The target was an ACT domain-containing protein from Tetrasphaera.

Target sequence: MAGASGVPGASGVSGTPGQARALVVPQAADDATVLEVRADDRLGLLHELGMTFARAGLSVRSAHIATYAGQTLDTFYLTEFGGRLLEPAKVAQVVAMVIDTCDGHPPA

Starting binder: GVEVTIEAKTFKRIFTLYPKENGIVAEIDVEDRKKYDDLTDDEKRGALMTQMSILATIKALGNLEDVLEFLEREKKILN

The two are predicted to dock like this:
């Protein structure tokens, strides 16, 4: 099937070495930034994502975790530790950090 | 879905489980958001890591019966 790995370009981070995608879902919640993450599932990925969020100073208020055909499809409801919504520049930073984590490129 | 509430020392978490043919979908929420927001940054970091560890285990088990058994054990440890 042609086009099985389409890169939508929604978050502007395309052409990465891996297959990970992170997409901000606009207007999905009033009090959180909603981030949808799709990546090849692997042992320890959720734990590494937790560390990534902690380094960025973020809380996961709620999450929806699913796996389909070896891919994870996870949705995270994120705020700053203080409960504030993430500013757009922070969102872009977090998206990049999440993609790096999913592709096996640990921070630092 | 099937709900399981786990109360830690400082706040309650609600896990909602949706069994699927090839696995399990899990949702987590905090029952009392105001109480969660009052936690210190260190407490929020610890809560995050505990939460993510539980979610990772739910995903790895992948079926409702095993997940319910695991969560019942976690309730005893955390409560």
């Amino acid at each position: 099937m042609a086009g099985a790995s389409g890169v939508p370009g929604a978050s502007g981070v395309s052409g990465t070495p891996g297959q990970a995608r992170a997409l901000v879902v606009p207007q999905a919640a009033d009090d959180a930034t909603v981030l949808e993450v799709r990546a090849d599932d692997r042992l320890g990925l959720l734990h590494e994502l937790g560390m990534t969020f902690a380094r960025a100073g973020l809380s996961v208020r709620s999450a929806h975790i699913a796996t389909y055909a070896g891919q994870t499809l996870d949705t995270f409801y994120l705020t700053e530790f203080g409960g504030r919504l993430l500013e757009p520049a922070k969102v872009a930073q977090v998206v990049a950090m999440v993609i790096d984590t999913c592709d096996g490129h640990p921070p630092a | 879905g099937v709900e399981v509430t786990i109360e830690a020392k400082t706040f309650k978490r609600i896990f909602t489980l949706y069994p699927k043919e090839n696995g399990i979908v899990a949702e987590i929420d905090v029952e009392d958001r105001k109480k969660y927001d009052d936690l210190t940054d260190d407490e929020k970091r610890g809560a995050l890591m505990t939460q993510m560890s539980i979610l990772a285990t739910i995903k790895a088990l992948g079926n409702l019966e095993d997940v319910l058994e695991f969560l019942e054990r976690e309730k005893k440890i955390l409560n």

Every structure was computed rather than measured, as was every verdict on whether a mutation helped, hurt or preserved binding.

Let's begin with R33→K, in a binder loop, where the arginine formed a salt bridge with target D31 but lay near the like-charged R61. The mutant's predicted interaction kept the strength of the parent sequence, which stayed in place. Lysine lost the bridge and packed against R61, so that bridge was probably dispensable.

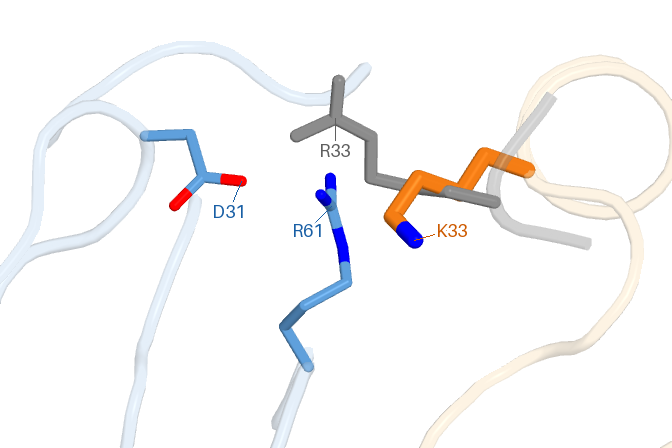
R33→K beside target D31 and R61, with the old side chain gray, the new one orange and the target's residues blue. Here and below, any dashes link polar atoms that lie close in one sampled model; the text follows the consensus of the predictions, so the two can differ.

D41→Y/K44→P changed the binder's helix, where both old residues touched target F81 and the lysine also hydrogen-bonded to its backbone. This mutant was predicted to bind far more tightly, and it became the parent sequence. P44 still touched F81, while Y41 found no steady partner. Elsewhere, binder V30 gained a backbone hydrogen bond with target R61, and binder R33 left both D31 and R61. Better strand pairing may have helped, but neither mutation could be credited alone.

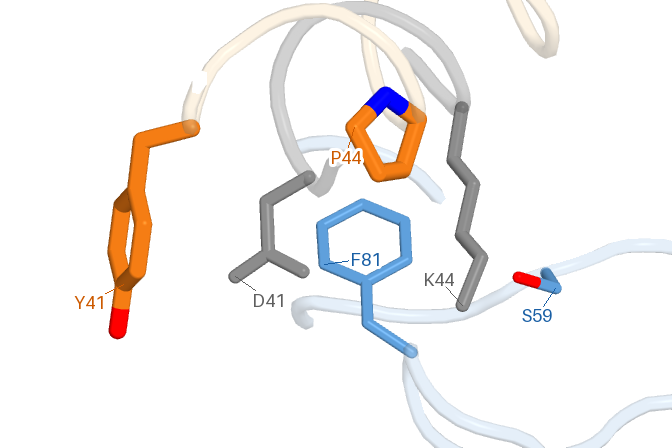
D41→Y/K44→P with target S59 and F81.

Next came L48→F/S53→M, in the same helix. The leucine nestled against target F53, A54 and V60, while the serine only grazed H47. With these mutations present, the modelled hold loosened drastically, and the pair was dropped. No reliable bound structure emerged, so crowding at position 48 was only a guess.

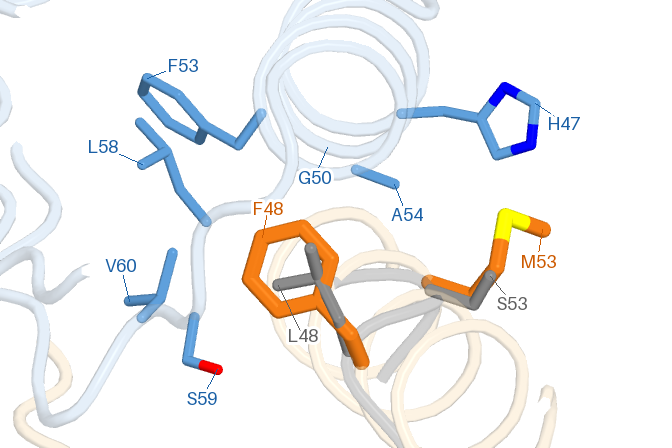
L48→F/S53→M near target H47, F53, A54 and V60.

L48→F/M49→F replaced that leucine along with its neighbor, which lay against H47, G50 and M51 on the target's helix. Carrying both, the binder was severely impaired in predicted binding and was set aside. Again the model could not place it with confidence. Perhaps the rigid rings fitted poorly between closely packed helices.

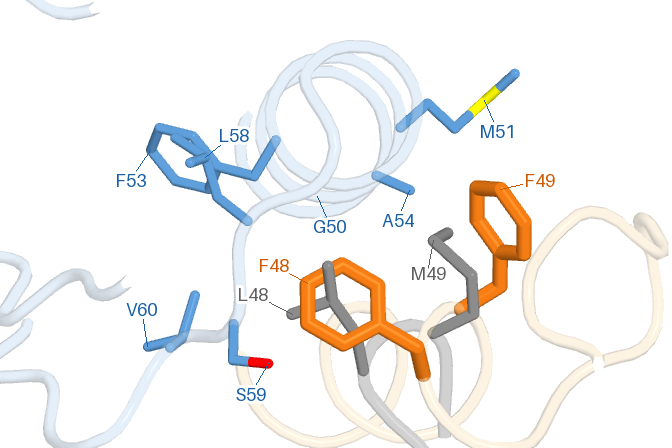
L48→F/M49→F near target G50, M51, F53, A54 and V60.

L48→W changed only the leucine facing target F53, A54 and V60. The computed interaction lost much of its strength against the parent sequence, so leucine stayed. There was no trustworthy pose, but this time one mutation was responsible. Together with the phenylalanine mutants, it suggested a site too tight for an aromatic ring.

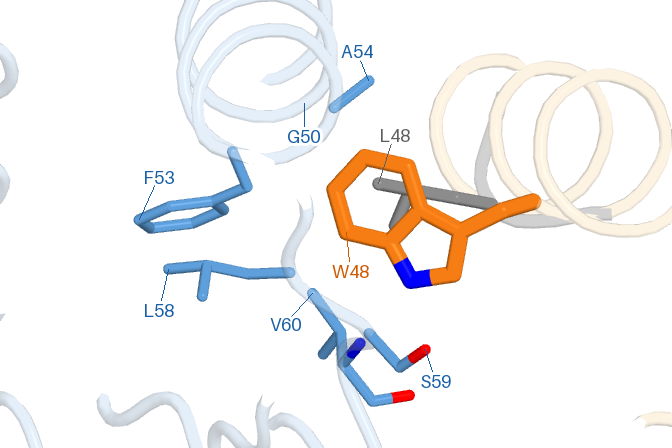
L48→W near target F53, A54 and V60.

A26→G/A56→K altered a binder loop residue whose backbone bonded to target I65, and a helix residue resting on target L46. Binding was predicted to be far looser, and neither mutation was kept. The pose was too uncertain to read. Glycine might have made the loop too flexible, or a long, charged lysine might not have fitted against L46.

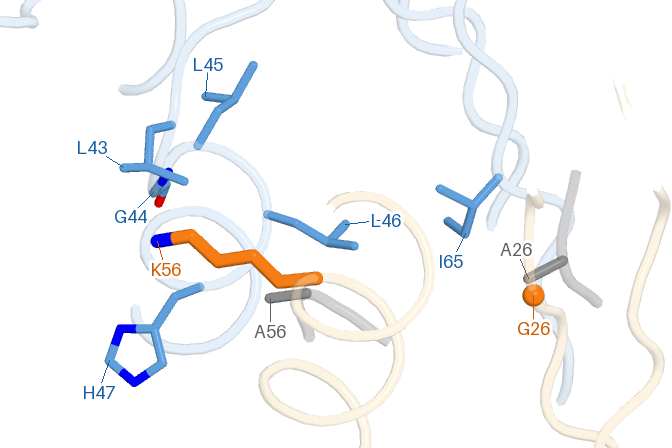
A26→G/A56→K, overlaid on the earlier design's pose, near target L46, H47 and I65.

A26→E/A56→P revisited those alanines, with their contacts to target I65 and L46. The binder's hold was expected to slacken greatly, and the parent sequence stood. No convincing complex was found. Proline lacks the amide hydrogen a helix relies on, making it a plausible culprit, though the glutamate was not tested separately.

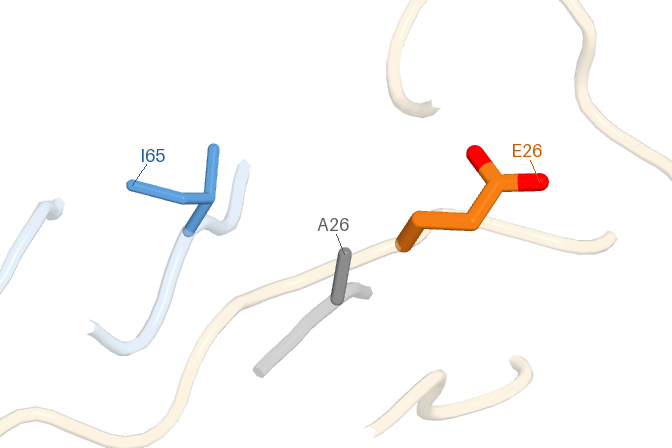
A26→E near target I65, with the mutant overlaid on the earlier design's pose.

P44→E replaced the binder proline that touched target F81. Carrying it, the binder was improved in predicted binding and became the new parent sequence. Glutamate kept the F81 contact and added a hydrogen bond to the backbone of target G82. Binder Y41 now reached F81 too, although binder M52 lost touch with target F76. The gain may have come from a more regular helix or better contact with this target loop.

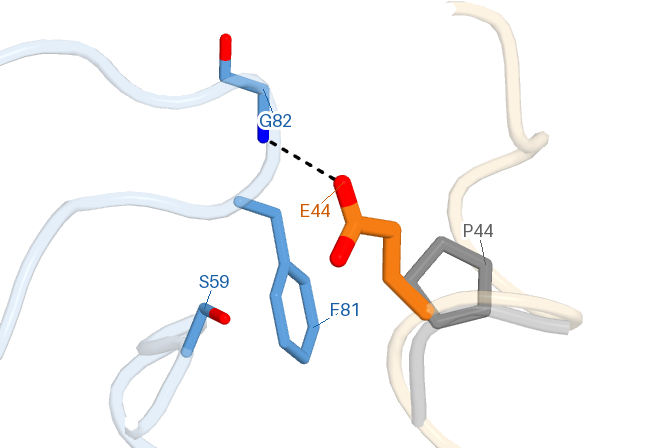
P44→E with target S59, F81 and G82.

I28→F fell in the binder's pairing strand, where isoleucine packed against target S62 and A63 and bonded to the backbone of A63. The modelled interaction lost a great deal of strength, so isoleucine was retained. The pose shifted: F28 paired with target R61, binder A26 with A63, and binder I24 with I65. The strand had slipped by two residues, perhaps because the ring could not fit where isoleucine had been.

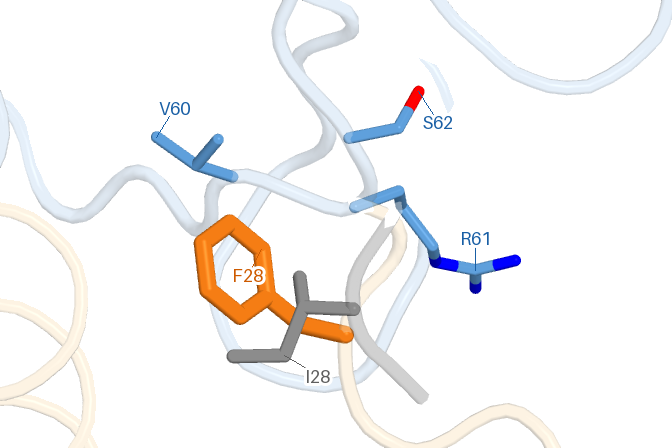
I28→F with target V60, R61 and S62, the old binder overlaid on the new pose.

K59→H changed a binder helix residue that formed a salt bridge with target D41, lay against L46 and hydrogen-bonded to T67 and T72. The mutant was predicted to bind much like the parent sequence and was not adopted. Histidine lost the threonine bonds but still touched L46 and hydrogen-bonded to D41. Apparently a polar partner could stand in for the full charge.

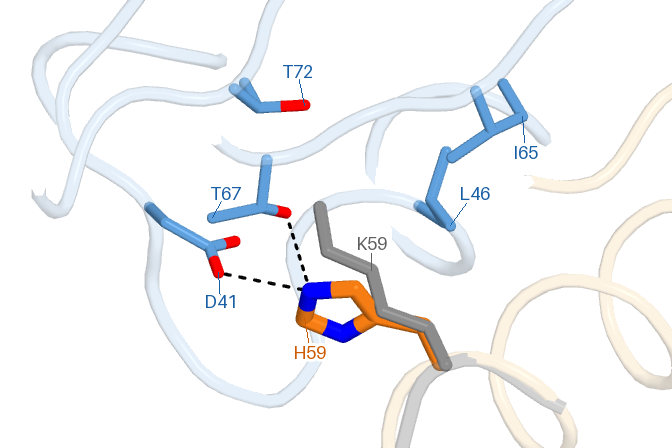
K59→H with target D41, L46, T67 and T72.

A26→D/Q51→M involved the binder's loop and helix. The alanine paired with the backbone of target I65, and the glutamine hydrogen-bonded to that of V60. With both mutations present, the computed hold tightened, and this became the parent sequence. The new methionine packed against V60, a natural hydrophobic match. The strand also changed register, in the opposite direction from the earlier slip: D26 paired with target T67, binder I28 took over I65, and binder D29 hydrogen-bonded to H64. Either the packing or the register could have supplied the gain.

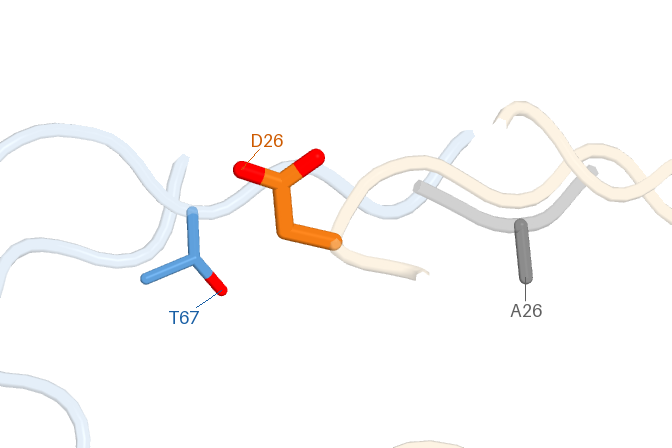
A26→D with target T67, the old binder overlaid on the new pose.

E44→M removed a binder glutamate that now hydrogen-bonded to target S59 and the G82 backbone while touching F81. Predicted binding was essentially unchanged, and glutamate stayed. Methionine preserved only the F81 contact, and the salt bridge from binder D32 to target R61 disappeared. Those polar bonds therefore seemed optional, and glutamate's earlier advantage may have owed more to removing proline.

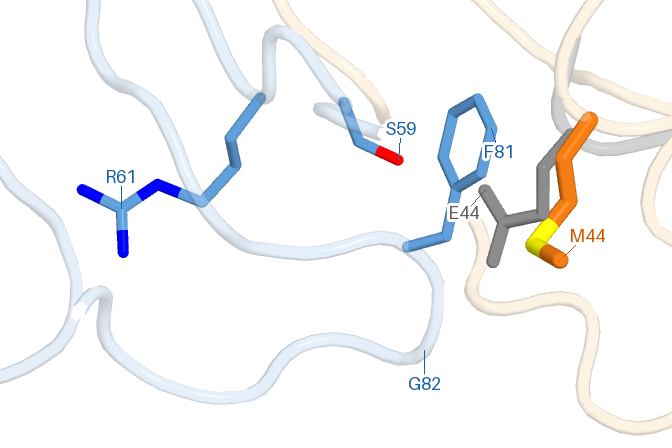
E44→M with target S59, R61, F81 and G82.

R45→I sat next door on the binder's helix, where arginine leaned on target A54 and F81. The predicted interaction kept about the same strength, and the parent sequence was retained. Isoleucine touched the same residues, suggesting that arginine's hydrocarbon stem mattered more than its charge.

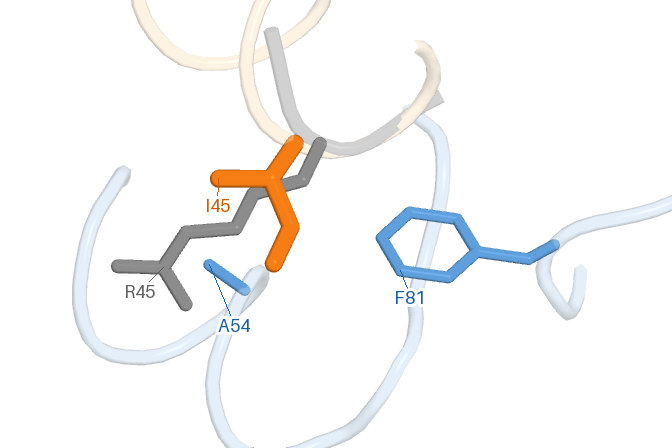
R45→I with target A54 and F81.

D29→K/S53→A changed a binder strand residue that packed against and hydrogen-bonded to target H64, plus the helix serine that skimmed H47. This mutant was expected to bind about as well as the parent sequence and was not taken forward. K29 still lay against H64 without the hydrogen bond, and A53 remained marginal. Even a reversed charge at position 29 seemed acceptable.

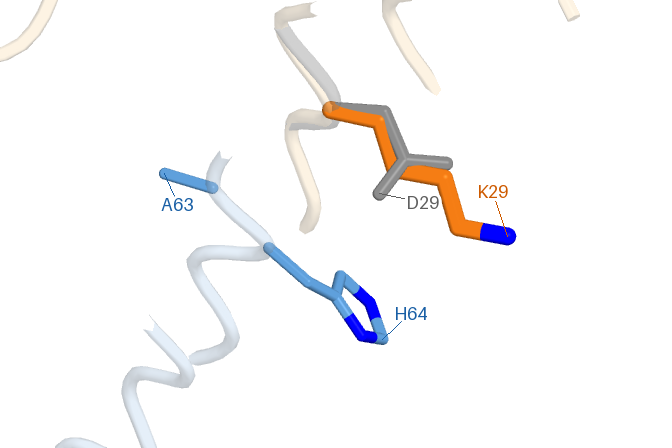
D29→K with target A63 and H64.

I28→M/D29→L replaced adjacent binder strand residues, the first packed against and backbone-paired with target I65, the second bonded to H64. With these in place, the modelled hold stayed about level, so the parent sequence remained. M28 kept both kinds of contact with I65, and L29 packed against H64, although binder L55 lost touch with I65. Backbone pairing probably mattered more here than the exact side chains.

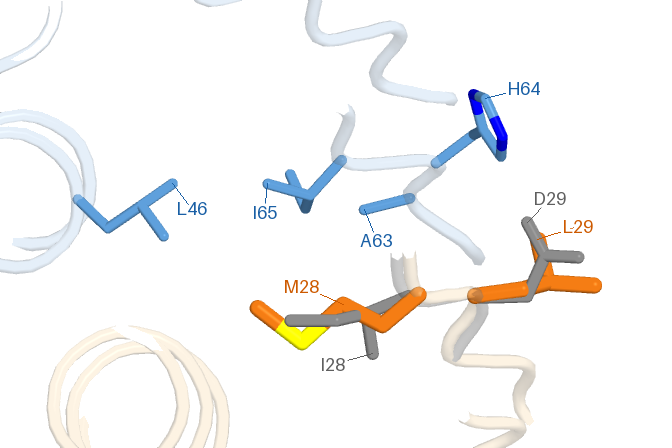
I28→M/D29→L with target L46, A63, H64 and I65.

D26→L/L55→M changed the binder loop residue paired with target T67 and a helix residue touching I65. Carrying them, the binder was greatly impaired in predicted binding, and both were discarded. M55 touched target L46 and I65, but the strand slid back, with L26 pairing with I65 and binder I28 with A63. Leucine may have been drawn to hydrophobic I65 at the expense of the newer register, though the methionine's share could not be separated.

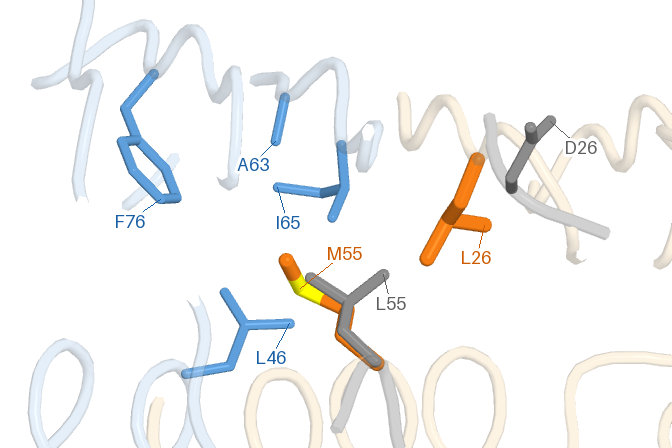
D26→L/L55→M with target L46, A63, I65 and F76, the old binder overlaid on the new pose.

The best design overall thus carried A26→D/D41→Y/K44→E/Q51→M. Its modelled interface was confident, and its predicted binding far surpassed the starting binder's.

Final binder: GVEVTIEAKTFKRIFTLYPKENGIVDEIDVEDRKKYDDLTYDEERGALMTMMSILATIKALGNLEDVLEFLEREKKILN

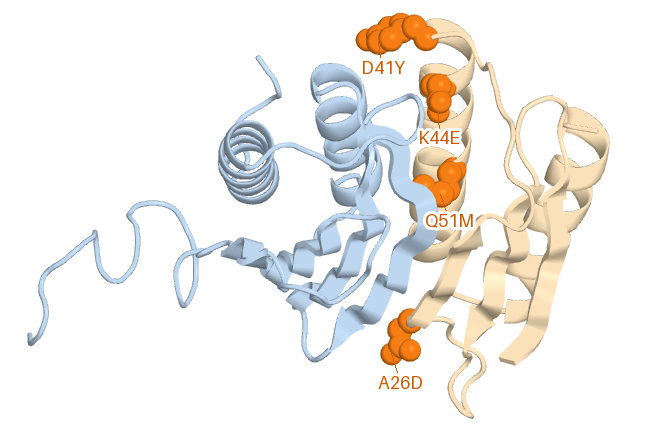
The final complex, with the target pale blue, the binder pale orange and side chains that differ from the start shown as orange spheres.

So what did this target want? The predictions favored a binder strand running along its exposed strand edge, with binder D26, I28, V30 and D32 backbone-paired to target T67, I65, A63 and R61. The best design had aspartate at binder position 26, while 28 accepted isoleucine or methionine, and 29 tolerated acidic, basic or nonpolar side chains.

Alongside, the predictions favored a helix presenting flexible, nonaromatic hydrophobic side chains. Binder L48, M49, M51, M52 and L55 covered the target's helix from L46 to A54, together with V60, I65 and F76. At one end, binder positions 41, 44 and 45 gathered around target F81, with 44 and 45 accepting charged or nonpolar residues. At the other, lysine or histidine at binder position 59 served target D41.

The predictions argued against aromatic rings at binder positions 48 and 28, and preferred glutamate to proline at 44. Less certainly, since these came only in paired mutations, they warned against leucine at 26 and against replacing the small alanine at 56 with lysine or proline.